# A nanobody against a PIN domain nuclease

The surface covered by this nanobody was a mostly helical patch on a PIN domain nuclease from Leptospira stimsonii. It offered aromatic and aliphatic side chains alongside aspartates, serines and a lysine.

Target sequence: MSRIILDSSVWIEYLGNSNSSIAAKVDELIDAENVYTNDLILSELVPFLKIRKQSKIISSLEAIERFSLKIDWNQIIEYQVSNLKNGINKVGIPDLIIAQNVVQNKAILFTLDKHFKLMSKNIKLKIY

Starting nanobody (VHH): EVQLVESGGGLVQAGGSLRLSCVASGIDLYNNVIAWYRQPPGNERDWVATIYLALKNYADSVKGRFTVSRDNAKNTLYLQMNSLEPEDTATYYCWDEDSKIWGQGTLVTVSS

The two are predicted to dock like this:
Amino acid sequence: MSRIILDSSVWIEYLGNSNSSIAAKVDELIDAENVYTNDLILSELVPFLKIRKQSKIISSLEAIERFSLKIDWNQIIEYQVSNLKNGINKVGIPDLIIAQNVVQNKAILFTLDKHFKLMSKNIKLKIY
Amino acid sequence: EVQLVESGGGLVQAGGSLRLSCVASGIDLYNNVIAWYRQPPGNERDWVATIYLALKNYADSVKGRFTVSRDNAKNTLYLQMNSLEPEDTATYYCWDEDSKIWGQGTLVTVSS
């Protein structure tokens, strides 16, 4: 009963249907009802889809169960301090908020972004 | 030429189940946004469900009762309708977003 959050990097690959290995994994996770999202990830995806007038795809993404963003700003600061101490630079605040949301909900992050993978070494962030 | 052909409609009693089919030609259902709509007698068409890749979405009025699925080998979309109510009475249509093509429709009548 895994709770998997896909970040924008995985969603872009999936919706573009450009990587058959990613598509097969995401299809399986969606069919098993293991996929969750949050408003930050949707805010990263939906503008692009609106420009392309993909209203049905948007509605389908918006139907995915969301974990509410409950931002602990002190923890966001602590995350970035930890990253800098470990030589991990250029991690944006949105990625820290996503990581916090994943950890708070005891979820696993499915991502192609190397920053998340690096952070998982010093933050209790599980990567799929 | 894109063609969508619905079937499986009929008369069913309230609380019953029915499975509709939409057979597609000229398109690959997996890579297209495909939807079910319904038109109750004397009313406009209402959205029912959408599928794209594995992503599925449902109208609030049918969520939990209706399930959309696809058989890629047969290029066929299904709508499984459970716990049917008289207000589900309508002509059901399959719709392809890219081609803007409707099927001919299949009538579902739910009696009390």

Residues are numbered sequentially along each chain, not by an antibody scheme. All structures and effects on binding were computed, not measured, and reflect how a predictive model judged the interface.

At the start, the binder's CDR2 loop supplied most of the contacts and CDR1 the rest. Each design was made from the best one so far, called the working design, and compared with it.

## CDR3

The first design changed binder Asp98, which had no steady target contact, to Asn. With this change, the binder likely ranked above the starting sequence, and it became the working design. Asn98 made no steady contact either, so the contacts did not explain the gain.

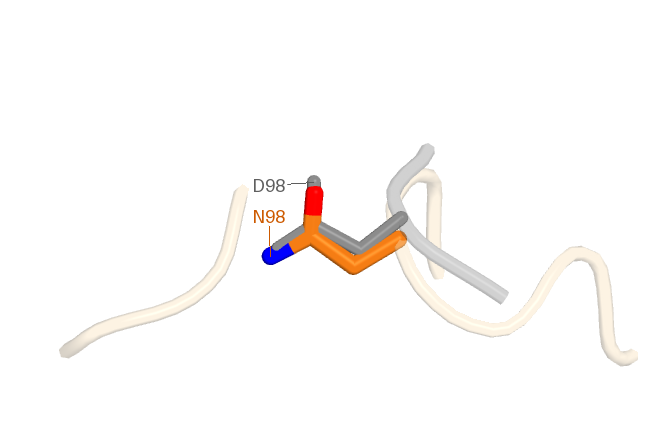
Asp98 to Asn, with the old side chain gray and the new one orange; target residues, blue in close-ups, are too distant to appear here. These views use one predicted model apiece and draw its polar contacts as dashes; the text counts only contacts that most of the models share.

## Polar contacts of CDR2

Binder Tyr52, which hydrogen-bonded to the backbone of target Leu15 and lay against Leu15 and Ile57, was changed to Asp. Taken on its own, this appeared to disfavor predicted binding strongly, and Tyr52 stayed. The model could not place the variant reliably. Aspartate probably lacked the reach for that bond and put a charge against nonpolar side chains.

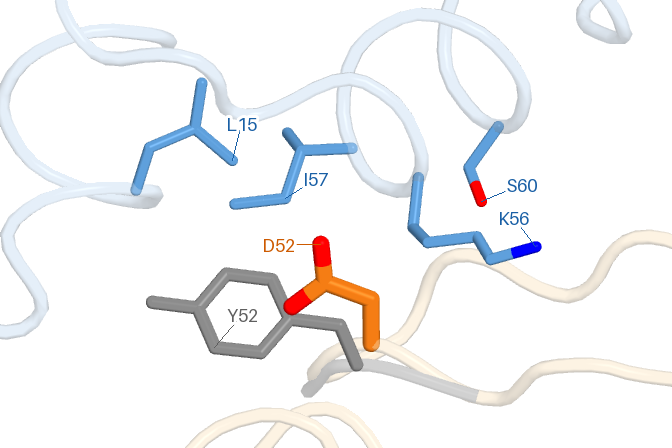
Tyr52 to Asp, overlaid on the earlier pose, with target Leu15, Lys56, Ile57 and Ser60.

Binder Lys56, which formed a salt bridge with target Asp31, was changed to Gln. This was predicted to weaken binding greatly and was dropped. No dependable pose emerged. Glutamine is long and polar but neutral, so the positive charge may have mattered.

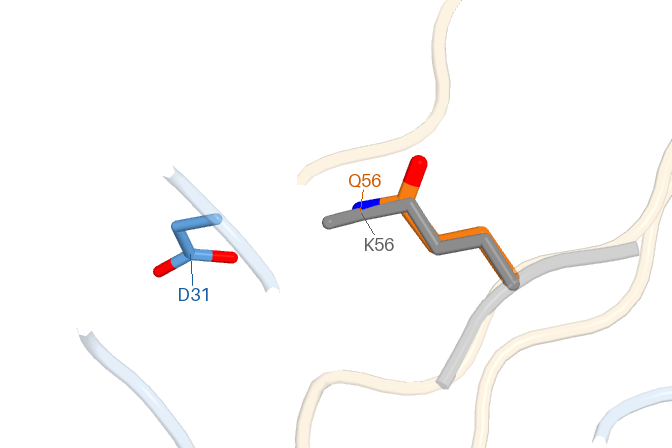
Binder Lys56 to Gln, with target Asp31.

Binder Asn57, which rested on target Ser60, was changed to Ala. This yielded a tighter predicted binder and was carried forward. Ala57 still met Ser60, while binder Trp47 gained contact with target Lys56, binder Leu53 reached target Asn17, and the backbone of binder Ala54 hydrogen-bonded to target Asp27. Binder Val33 lost its packing against target Lys56 and Ile57, and the salt bridge to target Asp31 disappeared. A smaller side chain may have let the loop settle differently.

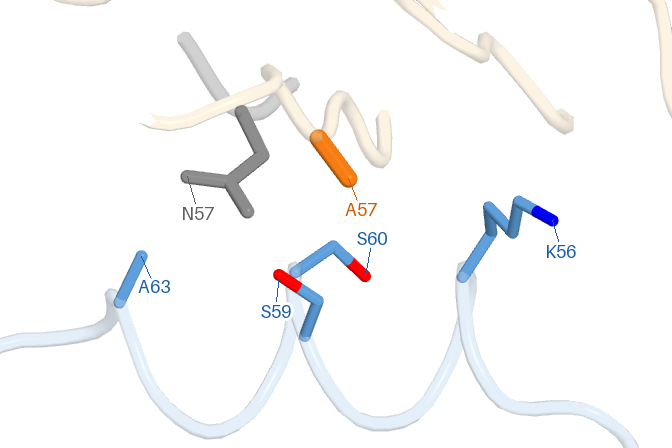
Asn57 to Ala, with target Lys56, Ser59, Ser60 and Ala63.

## Along the target from Gln54 to Ser60

The next design changed binder Thr50 to Asp, Lys56 to Tyr and Glu97 to Ser. Thr50 had leaned on target Lys56, while the other two grazed target Ser60 and Gln54, respectively. With all three introduced, binding was expected to weaken sharply, and none was kept. The binder's placement became uncertain, and no single change could be blamed.

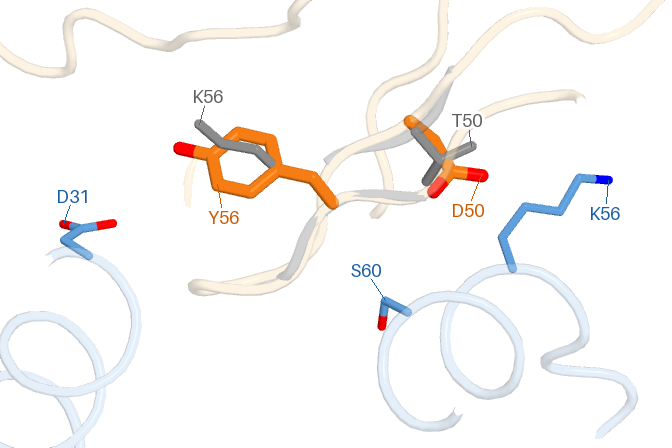
Binder Thr50 to Asp and Lys56 to Tyr, overlaid on the earlier pose, with target Asp31, Lys56 and Ser60.

Binder Val33, by now only brushing target Ile57, was changed to Ile. Against the working design, the computed outcome was positive for binding, and Ile33 was retained. It lightly touched target Gln54 as well as Ile57. The extra carbon may have filled a little space, though such faint contacts were thin evidence.

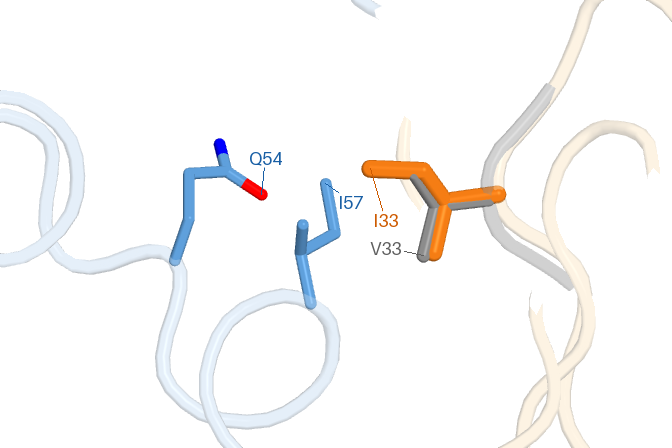
Val33 to Ile, with target Gln54 and Ile57.

Binder Ala57, seated against target Ser60, was changed to Asp. The resulting binder was predicted to rank far below the working design and was discarded. It had no convincing bound arrangement. A carboxylate is costly to strip of water, which may have made it unsuitable so close to the helix.

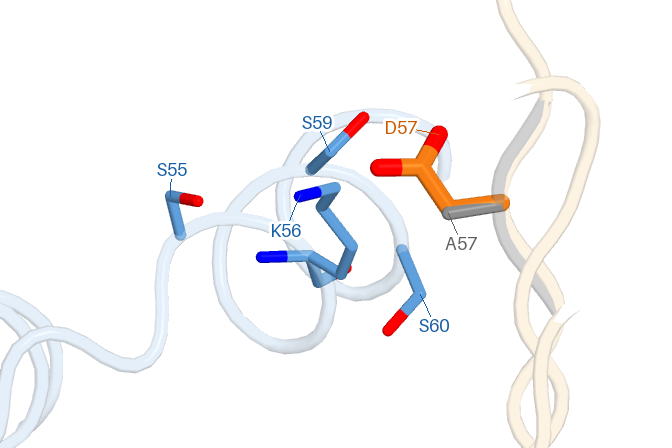
Ala57 to Asp, overlaid on the earlier pose, with target Ser55, Lys56, Ser59 and Ser60.

## Around target Tyr14

Another design changed binder Thr50 to Trp, Ala54 to Arg and Glu97 to Leu. Thr50 had contacted target Lys56, and Glu97 had skimmed target Gln54. Ala54 had nestled against target Asp27 and Ile30, its backbone hydrogen-bonded to Tyr14 and Asp27. Taken together, the changes appeared to disfavor modelled binding heavily and were set aside. No reliable complex was found. Crowding at position 50 or 54 was plausible, but neither was tested alone.

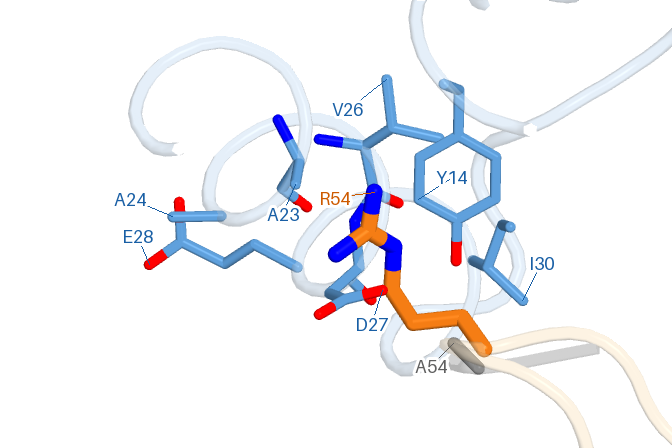
Ala54 to Arg, overlaid on the earlier pose, with target residues including Tyr14, Ala23, Asp27 and Ile30.

Next came binder Tyr30 to Phe, Tyr52 to Phe and Leu53 to Tyr. The tyrosines had hydrogen-bonded to target Asp27 and the Leu15 backbone, respectively, and Leu53 had lain against target Tyr14 and Asn17. The combination greatly weakened predicted binding and was not kept. The pose was unresolved. Losing two hydroxyl groups, enlarging position 53, or both could have been responsible.

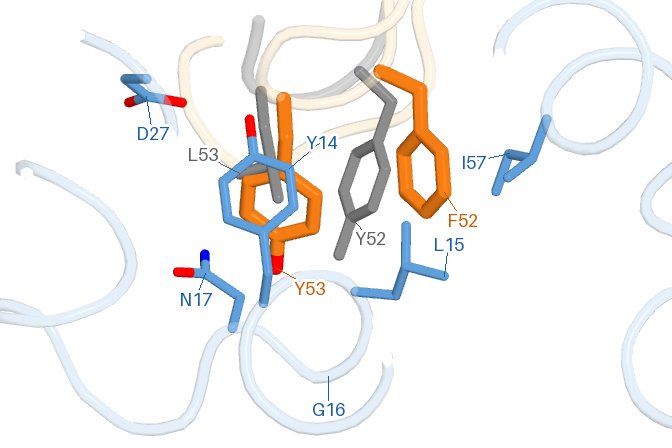
Tyr52 to Phe and Leu53 to Tyr, overlaid on the earlier pose, with target residues including Tyr14, Leu15, Asn17 and Ile57.

Binder Leu55, tucked among target Trp11, Tyr14, Ile30, Ser60 and Leu61, was changed to Arg. This yielded a much looser predicted binder, so leucine stayed. The model found no trustworthy placement. The largely hydrophobic pocket probably could not accommodate a longer, charged side chain.

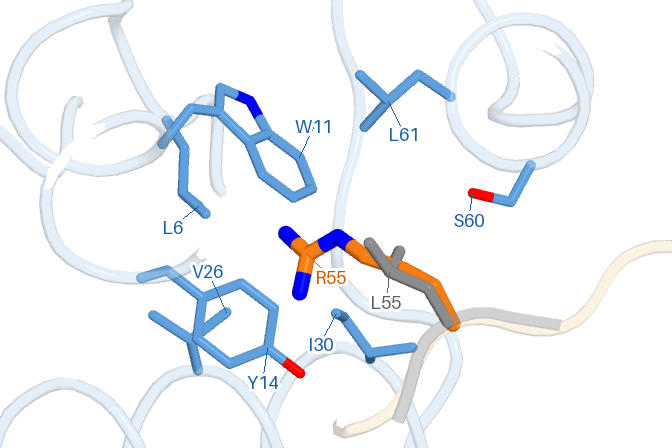
Leu55 to Arg, overlaid on the earlier pose, with target residues including Trp11, Tyr14, Ile30 and Leu61.

In the same pocket, binder Leu55 was then changed to Phe. With the ring introduced, binding was expected to fall steeply, and the change was dropped. Its contacts could not be assigned with confidence. Hydrophobicity alone seemed insufficient, perhaps because a broad, flat ring could not fit where branched leucine did.

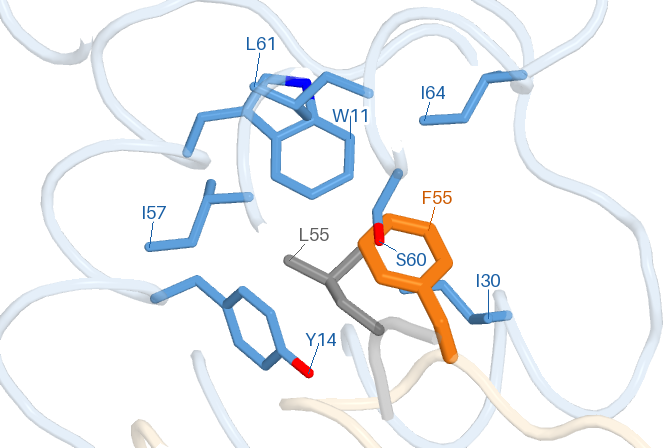
Leu55 to Phe, with target residues including Trp11, Tyr14, Ile30 and Leu61.

## Across the CDR2 footprint

Binder Thr50, which lay against target Lys56, was changed to Ala. The computed outcome was negative for binding, and threonine remained. Ala50 kept the contact, and binder Glu97 gained a salt bridge to the same lysine. Threonine may have fitted the space better, and the new ion pair apparently did not compensate.

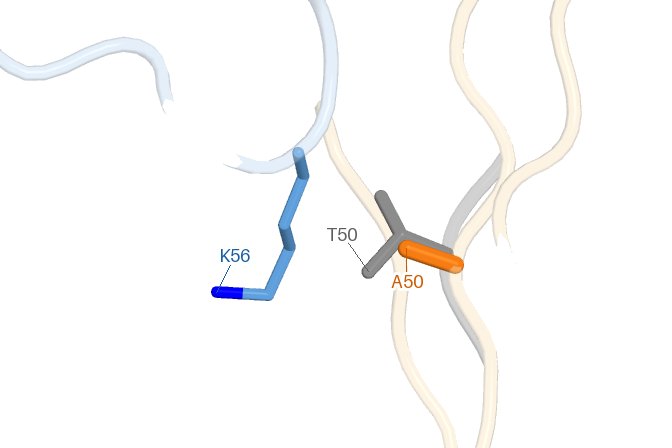
Thr50 to Ala, with target Lys56.

Binder Leu53, in contact with target Tyr14 and Asn17, was changed to Thr. This binder likely ranked far below the working design and was left behind. Thr53 touched Tyr14 and hydrogen-bonded to it, but no longer reached Asn17. Leucine's longer nonpolar surface was probably worth more than the added bond.

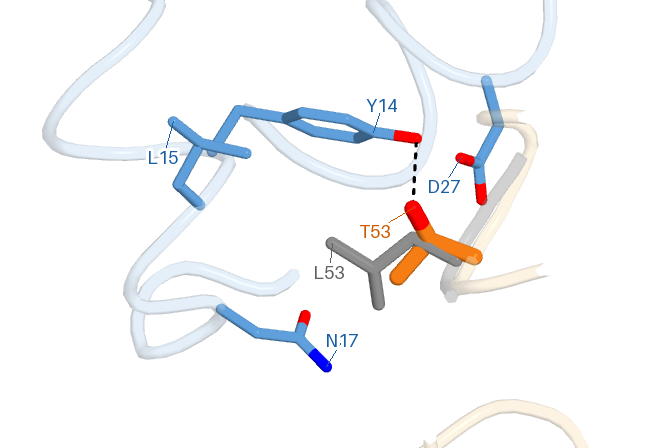
Leu53 to Thr, with target Tyr14, Leu15, Asn17 and Asp27.

Binder Lys56, which now only grazed target Ser60, was changed to Ala. On its own, this appeared to disfavor predicted binding severely, so lysine was kept. No clear pose resulted. The faint contact did not explain so large a loss; lysine may have supplied longer-range attraction or supported the loop's shape.

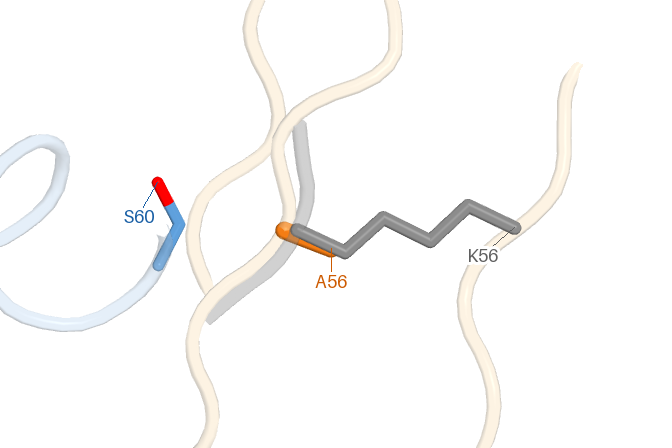
Binder Lys56 to Ala, overlaid on the earlier pose, with target Ser60.

Binder Leu55, still in the pocket by target Trp11 and Tyr14, was changed to Tyr. This markedly weakened computed binding and was rejected. The binding position was again doubtful. Like arginine and phenylalanine, tyrosine is larger than leucine, which suggested a pocket with little spare room.

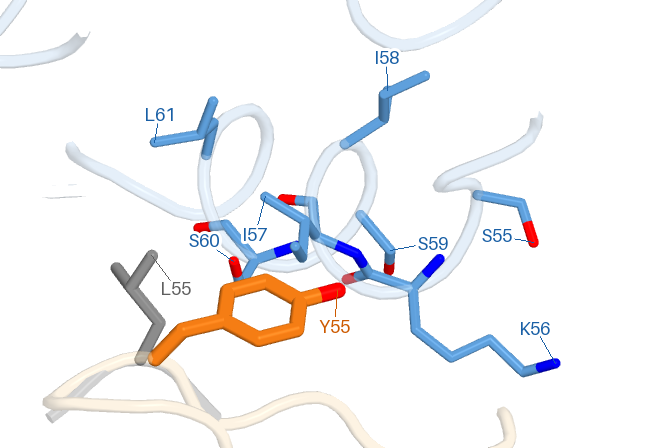
Leu55 to Tyr, overlaid on the earlier pose, with target Ser55 through Leu61.

## CDR1 and the end of CDR2

One design changed binder Leu29 to Ala, Asn31 to Gly and Ala57 to Ser. Leu29 had made no steady contact, Asn31 had hydrogen-bonded to target Asn17, and Ala57 had rested on target Ser60. Together these yielded a tighter predicted binder, which became the working design. Ala29 also lacked steady contact, and Gly31 only brushed Asn17. Ser57 lay against target Ser59 and Ser60 and hydrogen-bonded to the backbone of target Lys56. That bond may have helped, but the three changes were not separated.

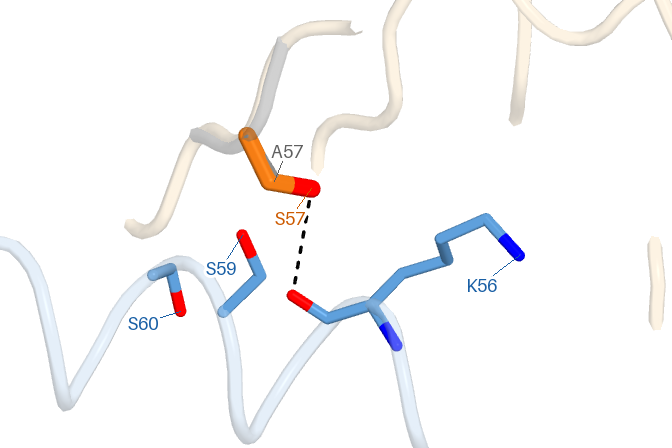
Ala57 to Ser, with target Lys56, Ser59 and Ser60.

Binder Ser57, with that hydrogen bond and its two serine contacts, was changed to Asp. With aspartate introduced, binding was expected to weaken greatly, and serine stayed. The variant could not be positioned reliably. As when it replaced alanine, aspartate probably brought too much charge or bulk against the helix.

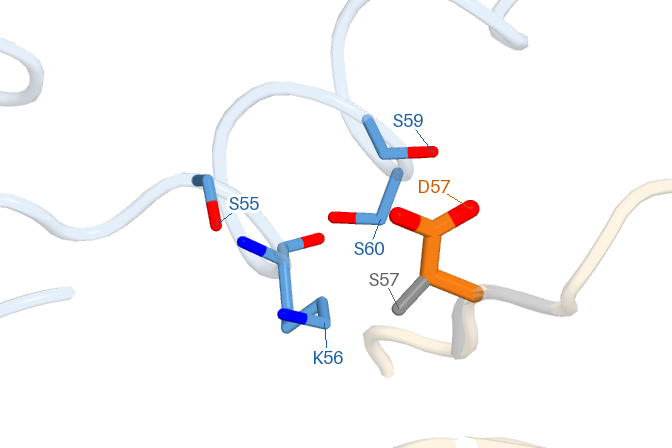
Ser57 to Asp, overlaid on the earlier pose, with target Ser55, Lys56, Ser59 and Ser60.

## The whole interface

The best design carried Leu29 to Ala, Asn31 to Gly, Val33 to Ile, Asn57 to Ser and Asp98 to Asn. It was predicted to bind far better than the start, with a confidently modelled interface.

Final sequence: EVQLVESGGGLVQAGGSLRLSCVASGIDAYGNIIAWYRQPPGNERDWVATIYLALKSYADSVKGRFTVSRDNAKNTLYLQMNSLEPEDTATYYCWDENSKIWGQGTLVTVSS

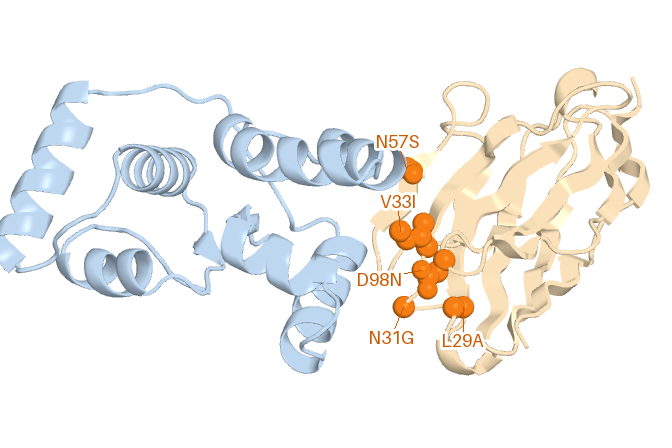
The final complex, with the target pale blue, the binder pale orange and side chains that differ from the start as orange spheres.

The predictions favored preserving the center of the binder's CDR2: Leu55 in the pocket of target Trp11, Tyr14 and Ile30, Leu53 against target Tyr14 and Asn17, and Tyr52 bonded to the target's Leu15 backbone. Binder Ala54 bonded through its backbone to target Tyr14, Tyr30 to target Asp27, and Trp47 lay against target Lys56, though none of these three was changed alone.

Around that center, the predictions favored threonine over alanine at binder position 50, isoleucine over valine at 33, asparagine over aspartate at 98, lysine at 56 despite its sparse contacts, and a small, uncharged residue at 57. They argued against aspartate at 52 or 57, side chains larger than leucine at 55, and trading the nonpolar reach of Leu53 for a hydrogen bond.